User: The target is a MobA-like NTP transferase domain-containing protein from a Euryarchaeota archaeon.

Target sequence: MNCGEPMQAIVLAGGKSTRMGRDKSLMEVNGRSLIRITLERLIETGHSKIVVYSADKSQTSRQADSIGNISGRITWRQDPSPYNGVIESLRHAMMNEEFDSDRPLQISPVDTPDLNPDIYAKLRRSLLPNVDVVVPISSVIHPLHALVRITPFLEALDTLGGPIASQIKSMRWRGIQTKDHYLRNLNSPADV

Starting minibinder: NSEDEIEIEALKYSLSQIADRYADVDEDSEEGKRLYAEYDRDLKRLEELVGGRPFLNWESKKN

Predicted starting complex, target first:
């Protein structure tokens, strides 16, 4: 039974988060930036190693300023390929960041302010023997909230193999049903 | 078709049902420990029948 070990997460906060002419990670809901909401949720649910991938140092600085005193608990990194797709970013993180390959890795974006934090424990309980990837499902699959076993996930990912959701479905994966409401994405100021 | 194929499908279903229940319980409880043991037993039997590591991919059921 695997319990009590510190949990680890990668937050994808660069690239597409700025596509709409604003840094989505800095948009606020009730006075907190989306990245702050995301990071507080991960910290409060026991993720002690959190790596944030930003597009560049300027974005990192703005994101760190937006979260104040918890910034010191975050490992900040600039994604070396911020616009080459999420698969390249994830492969780089799993190959080059100091994650423990014997423990699962929680993936997180910055655009889901309503996510129920209980999802993380449910994903961990669902990562049973012979399962390599667990992902929330509502009306659609949510691959950027997946919990993965690093070694088999990294071995199966193919930067030339198509969308990440399709690749996950060809792995030893499990879908966890949840409500659309919890996974609502904020993609522009109009969505607020 | 064969008895092995019938058992394989029954084990896949059993594993899915156990996993759904396990996701909703405290893993350190007596029920959690029992469910994990049942999952492990059924998985080992499935491994015997398919001759290696089975390929399982499924969605949990709603509830």
């Amino acid at each position: 039974m695997n319990c009590g070990e510190p949990m680890q997460a990668i937050v994808l906060a660069g690239g597409k988060s700025t596509r709409m002419g604003r840094d989505k990670s800095l948009m606020e809901v009730n006075g907190r930036s989306l990245i702050r909401i995301t990071l507080e949720r991960l910290i409060e649910t026991g993720h002690s190693k959190i790596v944030v991938y930003s597009a560049d140092k300027s974005q990192t600085s703005r994101q760190a300023d937006s979260i104040g005193n918890i910034s010191g608990r975050i490992t900040w990194r600039q994604d070396p390929s911020p616009y080459n797709g999420v698969i390249e970013s994830l492969r780089h993180a799993m190959m080059n960041e100091e994650f423990d390959s014997d423990r699962p890795l929680q993936i997180s974006p910055v655009d889901t302010p309503d996510l129920n934090p209980d999802i993380y424990a449910k994903l961990r309980r669902s990562l049973l023997p012979n399962v390599d990837v667990v992902v929330p499902i509502s009306s659609v699959i949510h691959p950027l909230h997946a919990l993965v076993r690093i070694t088999p996930f990294l071995e199966a990912l193919d930067t030339l193999g198509g969308p990440i959701a399709s690749q996950i479905k060809s792995m030893r994966w499990r879908g966890i049903q949840t409500k659309d409401h919890y996974l609502r994405n904020l993609n522009s100021p109009a969505d607020v | 078709n064969s008895e092995d194929e019938i058992e394989i499908e029954a084990l896949k279903y059993s594993l899915s049902q156990i996993a759904d229940r396990y996701a909703d319980v405290d893993e350190d409880s007596e029920e959690g420990k029992r469910l994990y043991a049942e999952y492990d037993r059924d998985l080992k039997r499935l491994e015997e029948l398919v001759g290696g590591r089975p390929f399982l991919n499924w969605e949990s059921k709603k509830n």

All structures and binding effects here are computational predictions, not experimental measurements.

The first candidate combines p.Ser16Asn and p.Glu59Val. In the binder's first helix, Ser16 grazes target Arg174; in its tail, Glu59 rests on target Ile137 and hydrogen-bonds to Gln177. Is the pair affinity-enhancing, affinity-reducing or affinity-neutral?

Model: Affinity-enhancing, by prediction, so this becomes the reference, the design to build on and compare against. Asn16 hydrogen-bonds to target Arg174, while Val59 has no stable contact. Asparagine's longer reach may explain the gain, though neither substitution is tested alone.

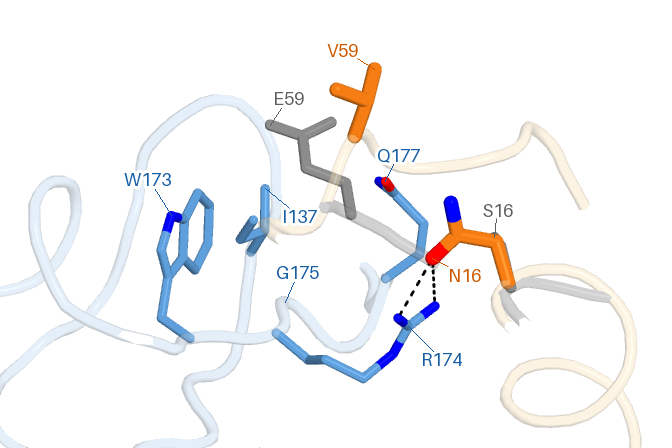
The binder's p.Ser16Asn and p.Glu59Val near target Ile137, Arg174 and Gln177, with old side chains gray, new ones orange and target residues blue. Throughout, dashed lines are the polar contacts of just the one model drawn; the description keeps to bonds found in a majority of the models.

User: Binder Asn16 now bonds to target Arg174, and the binder's terminal Asn63 lies against target Gln177. Do p.Asn16Ser and p.Asn63Asp compromise recognition?

Model: Yes, predicted recognition is compromised, and the reference stays. Ser16 loses hold of the target, Asp63 only brushes it, and binder Trp58 loses its backbone bond to target Trp173. Serine may be too short to replace asparagine, but Asp63 could also contribute.

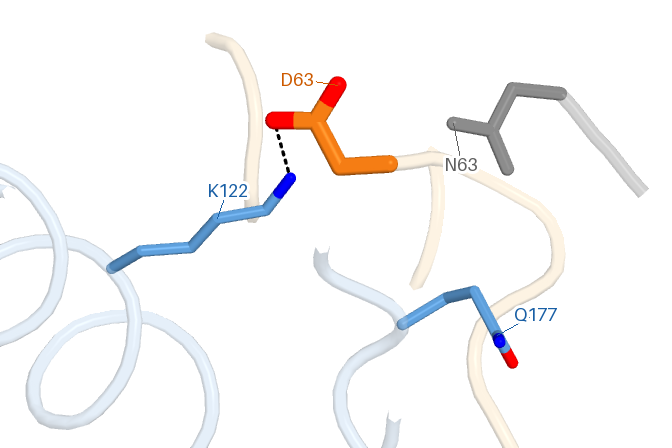
Binder p.Asn63Asp near target Lys122 and Gln177, with the old binder overlaid on the new pose.

User: Binder loop residue Glu27 grazes target Arg125. In the tail, Arg53 forms a salt bridge with target Asp132 and hydrogen bonds with Asn130 and Arg172. Do p.Glu27Arg and p.Arg53Leu impair binding?

Model: Yes, modelled binding is severely impaired. Leu53 keeps only packing against target Arg172, and binder Pro54 and Trp58 lose backbone bonds to the target. Leucine cannot replace arginine's polar interactions, which probably loosens the tail; Arg27 also brings positive charge near target arginines.

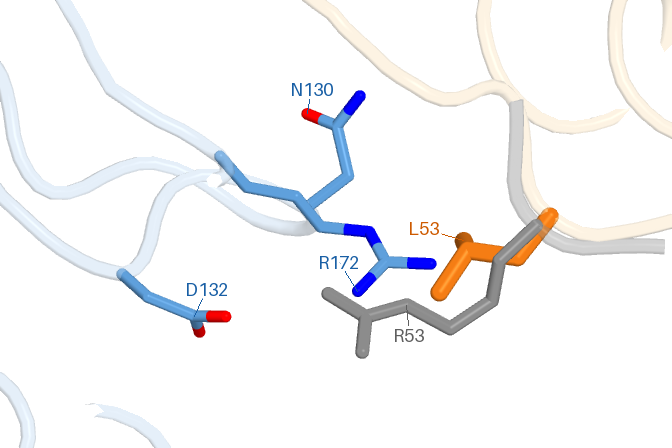
Binder p.Arg53Leu beside target Asn130, Asp132 and Arg172.

User: The backbone of binder Ala23, in the first helix, bonds to target Arg125. Tyr39, in the second, sits against target Leu128 and Pro129 and bonds to the latter's backbone. Would you keep or drop p.Ala23Glu with p.Tyr39Val?

Model: Drop it; predicted binding suffers greatly. No reliable bound arrangement emerges, so the new contacts are unknown. Losing tyrosine's ring and hydroxyl is a plausible cause, inseparable here from the added glutamate.

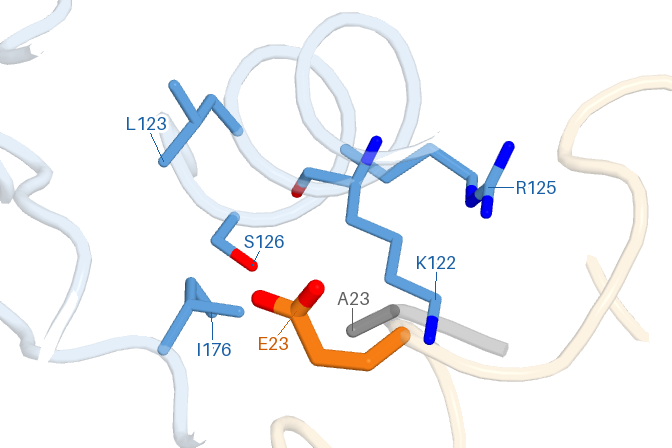
Binder p.Ala23Glu near target Lys122, Arg125 and Ile176, with the variant overlaid on the earlier pose.

User: In the reference's tail, Ser60 skims target Gln177 and Asn63 rests against it. How would you categorise p.Ser60Ile with p.Asn63Tyr?

Model: About affinity-neutral in the predictions, so neither is adopted. Ile60 meets target Ile137 and Trp173, while Tyr63 finds no lasting partner. Binder Asn57 and Trp58 lose contacts with target Trp173, perhaps cancelling the new hydrophobic packing.

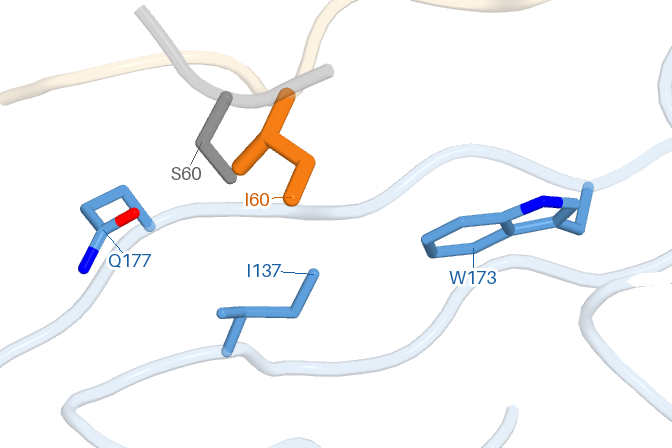
Binder p.Ser60Ile beside target Ile137, Trp173 and Gln177.

User: Leu43, in the binder's second helix, contacts target Pro129 and Asn130, and tail residue Asn57 leans on target Trp173. Do p.Leu43Val and p.Asn57Leu compromise recognition?

Model: Yes, computed recognition is poorer. Both new side chains make only glancing contact, and the binder shifts. Its Asn16 gains a backbone bond to target Arg174, but its Arg53 loses the salt bridge and hydrogen bonds. The original pair may help seat that arginine.

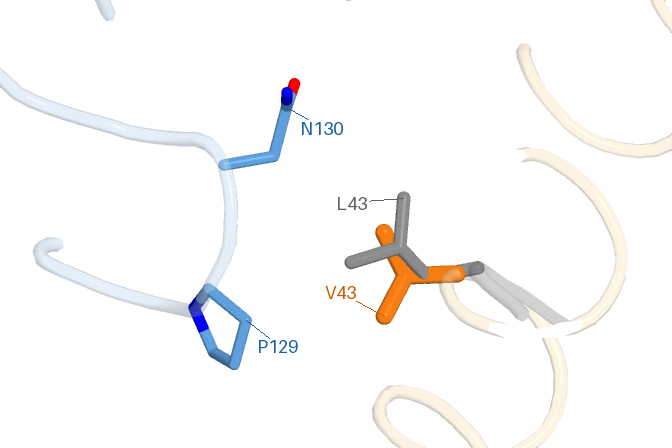
Binder p.Leu43Val beside target Pro129 and Asn130.

User: Binder Trp58 pairs backbone to backbone with target Trp173 and lies against Arg174, the partner of binder Asn16. Do p.Asn16Ser and p.Trp58Phe impair binding?

Model: Yes, binding is predicted to weaken. Phe58 still touches target Arg174, and its backbone bond moves to Gly175, but Ser16 has no stable contact. Both candidates restoring Ser16 fare worse, suggesting that asparagine's bond matters without isolating it.

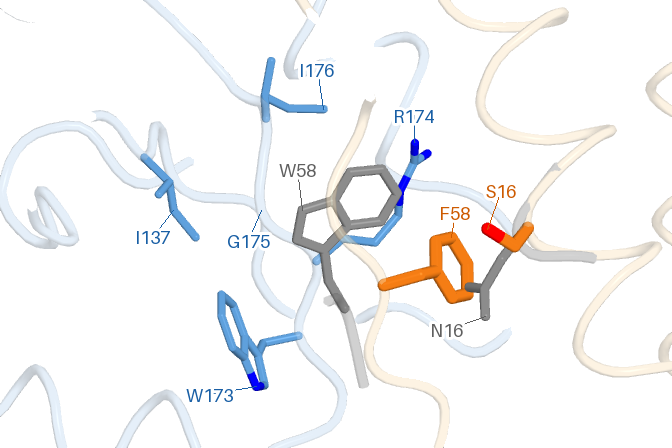
Binder p.Trp58Phe and p.Asn16Ser near target Trp173, Arg174 and Gly175.

User: Would you keep p.Ala23Tyr with p.Trp58Asp? Binder Ala23 has its backbone bond to target Arg125, and binder Trp58 engages target Trp173 and Arg174.

Model: Drop it; modelled binding suffers. Tyr23 reaches target Lys122 and Ile176, but binder Asp24 loses its salt bridge to that lysine. Asp58 holds nothing steadily, and nearby tail packing thins. The bulky tyrosine may disturb the helix contacts while the tail loosens.

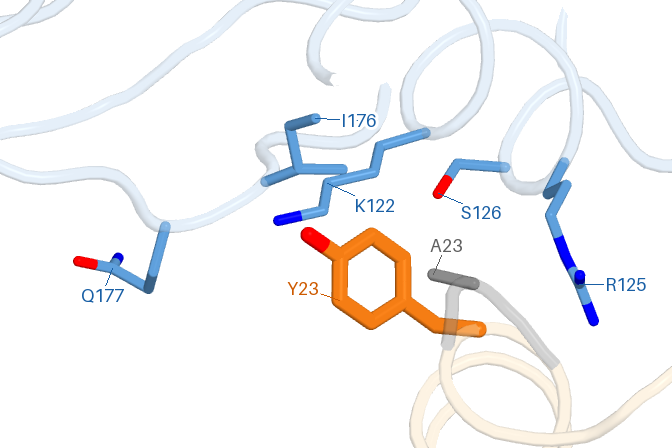
Binder p.Ala23Tyr near target Lys122, Arg125 and Ile176.

User: Binder Tyr39 covers target Leu128 and Pro129, while binder Trp58 lies along target Trp173 and Arg174. Which category fits p.Tyr39Trp with p.Trp58Ile?

Model: Strongly affinity-reducing, by prediction, with no dependable pose from which to read contacts. Tryptophan is larger than tyrosine and lacks its hydroxyl, so an aromatic ring alone may not suffice, although Ile58 could share responsibility.

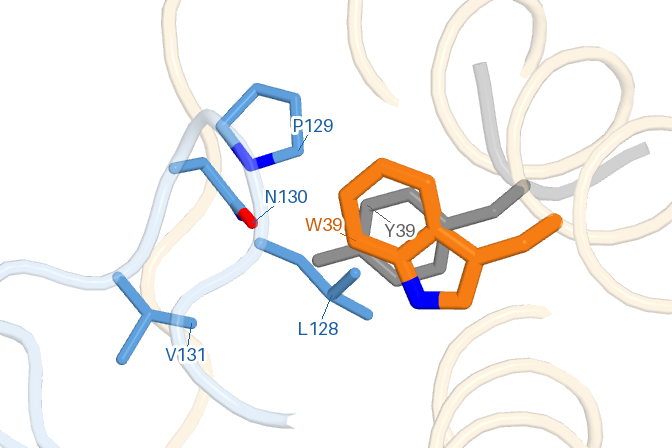
Binder p.Tyr39Trp beside target Leu128, Pro129 and Asn130.

User: Binder loop residue Asp28 has no regular target contact, whereas Trp58 touches target Trp173 and Arg174. Do p.Asp28Asn and p.Trp58Ser compromise recognition?

Model: No, predicted recognition improves, and both enter the reference. Ser58 hydrogen-bonds to target Arg174 and pairs with the backbone of Gly175, while binder Asn57 gains a bond to target Trp173's backbone. A small polar residue may let the tail settle along this target strand. Asn28 makes no stable contact, though an indirect contribution remains possible.

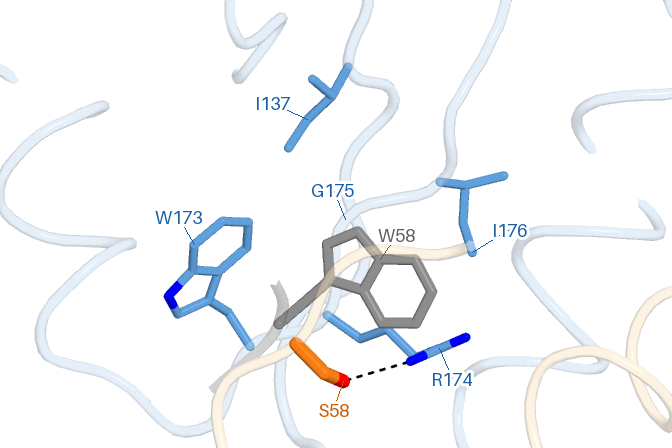
Binder p.Trp58Ser beside target Trp173, Arg174 and Gly175.

User: Ala19, in the binder's first helix, touches target Arg174, and tail residue Phe55 spans target Ser170, Met171 and Arg172. Do p.Ala19Ile and p.Phe55Asn impair binding?

Model: Yes, computed binding falls sharply. Ile19 adds contact with target Leu128, but Asn55 disengages, and binder Ser58 loses its bonds to target Arg174 and Gly175. Removing the ring may unseat the tail, or isoleucine may crowd the target arginine.

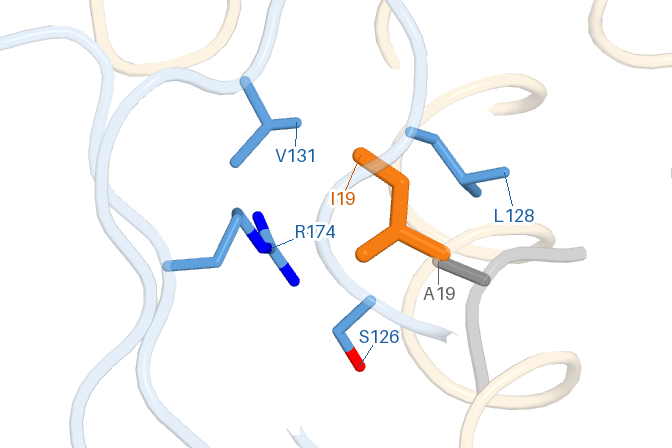
Binder p.Ala19Ile near target Leu128, Val131 and Arg174.

User: Binder Ser58 bonds to target Arg174 and Gly175. Binder Ser60 now bonds to the backbones of target Gly175 and Gln177 and touches Ile176. Keep or drop p.Ser58Phe with p.Ser60Val?

Model: Drop it; binding is expected to suffer. Phe58 meets target Val131, Trp173 and Arg174, and Val60 meets target Ile137 and Gln177, but the serines' hydrogen bonds disappear. Hydrophobic packing seems a poor exchange for pairing with this strand.

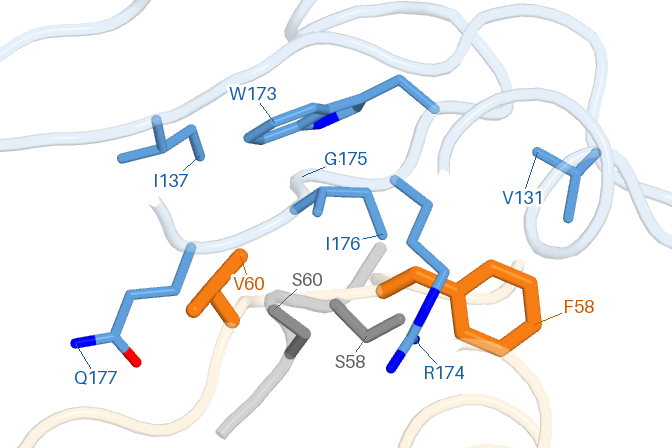
Binder p.Ser58Phe and p.Ser60Val near target Ile137, Trp173, Arg174 and Gln177.

User: In the binder's tail, Leu56 brushes target Asn130, Arg172 and Trp173, while Ser58 bonds to the target strand. How do you categorise p.Leu56Ser with p.Ser58Ala?

Model: Affinity-reducing, by a large predicted margin. Ser56 only skims the target, and Ala58 has no lasting contact. The helix contacts rearrange, and binder Arg53 loses its bond to target Asn130. This suggests position 58 benefits from serine's hydroxyl as well as its size, though losing Leu56 may also matter.

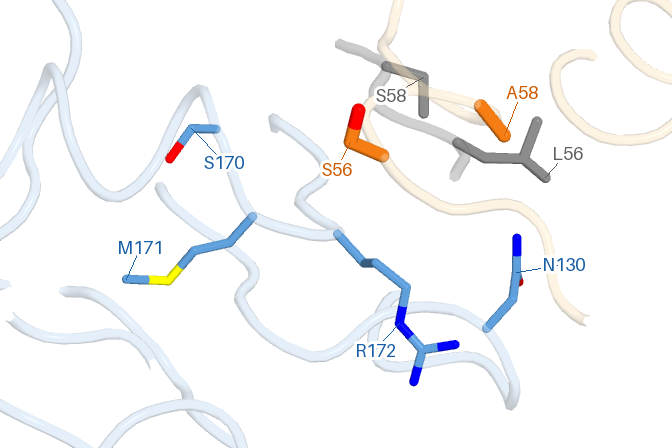
Binder p.Ser58Ala and p.Leu56Ser near target Asn130, Met171 and Arg172, with the old binder overlaid on the new pose.

User: Tyr36 and Tyr39, in the binder's second helix, both rest on target Leu128 and Pro129. Do p.Tyr36Arg and p.Tyr39Met compromise recognition?

Model: Yes, predicted recognition is badly compromised, and the binder cannot be placed reliably. Flexible side chains probably cover this hydrophobic loop less well than the rings do. Every candidate replacing Tyr39 loses a dependable pose, although each carries another substitution.

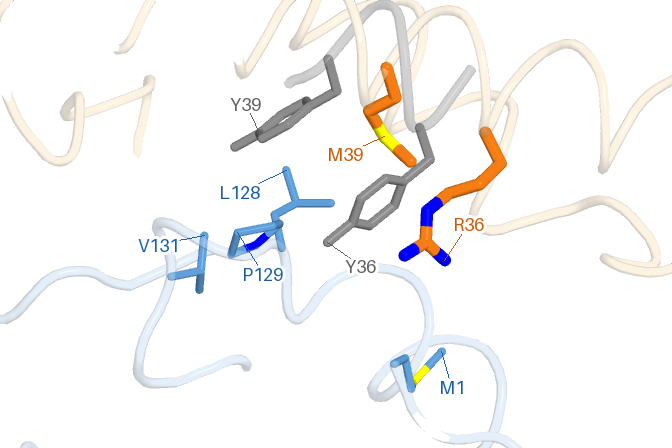
Binder p.Tyr39Met and p.Tyr36Arg near target Leu128, Pro129 and Val131.

User: Binder Asn57 touches target Trp173 and bonds to its backbone. Binder Val59 now nestles among target Ile137, Trp173, Gly175 and Gln177. Do p.Asn57Ala and p.Val59Phe impair binding?

Model: Yes, modelled binding is impaired. Ala57 makes only faint contact, Phe59 retains just target Ile137 and Gly175, and binder Ser58 loses its backbone pairing. Alanine may offer too little surface, and phenylalanine too much bulk, for the tail to lie flat.

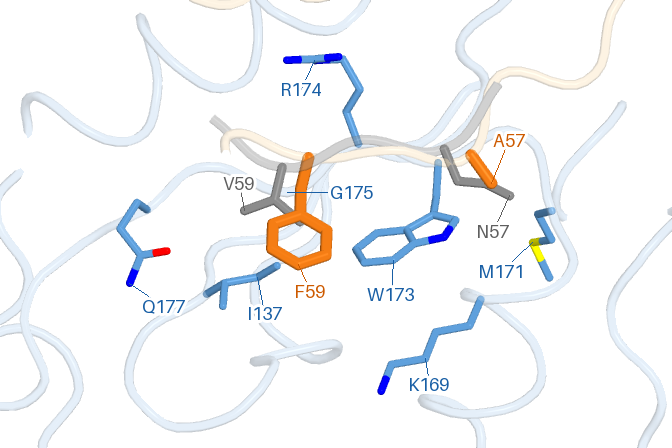
Binder p.Val59Phe and p.Asn57Ala near target Ile137, Trp173 and Gly175.

User: Binder loop residue Val25 bonds through its backbone to target Arg125, and binder Asn57 holds target Trp173. Would you keep p.Val25Ile with p.Asn57Pro?

Model: Keep it; predicted binding improves, making this the reference. Ile25 preserves the backbone bond. Pro57 gives up asparagine's hydrogen bond but stays against target Trp173, whose backbone now pairs with binder Ser58. Proline's rigid ring may shape the tail for that pairing, though Ile25 could contribute too.

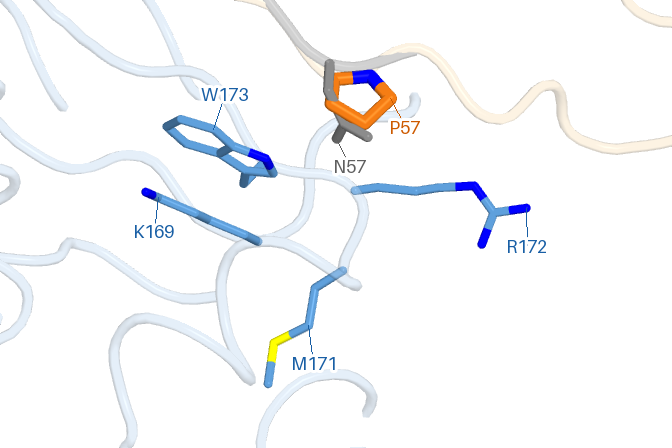
Binder p.Asn57Pro near target Met171, Arg172 and Trp173.

User: Which design is best overall, and what does this target want?

Model: The current reference, which is predicted to bind far better than the start. It carries p.Ser16Asn, p.Val25Ile, p.Asp28Asn, p.Asn57Pro, p.Trp58Ser and p.Glu59Val.

Final sequence: NSEDEIEIEALKYSLNQIADRYADIDENSEEGKRLYAEYDRDLKRLEELVGGRPFLPSVSKKN

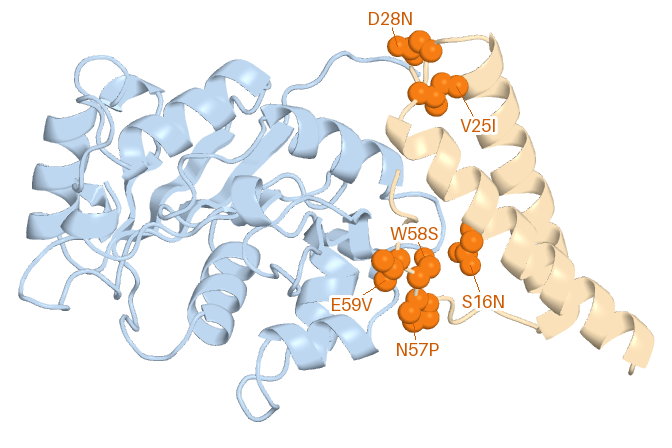
The whole final complex, with the target pale blue, the binder pale orange and side chains differing from the start as orange spheres.

The predictions favor covering the target's Leu128 to Asn130 loop with binder tyrosines at 36 and 39 and leucine at 43. Around that patch they favor complementary charges: binder Arg53, Asp20 and Asp24 meet target Asp132, Arg174 and Lys122, respectively, although those binder aspartates are never varied. Asparagine is favored over serine at binder position 16, but its bond to target Arg174 is not a steady feature of the final complex.

They also favor a tail that pairs with the target strand from Trp173 to Gln177, using an aromatic Phe55, a rigid Pro57, small polar serines at 58 and 60, and a compact hydrophobic Val59.

Because substitutions come in pairs, individual preferences remain inferences. The predictions weigh against replacing the binder's interface tyrosines, Arg53 or Phe55, enlarging its Ala19 or Ala23, and adding tail bulk at the expense of backbone hydrogen bonds.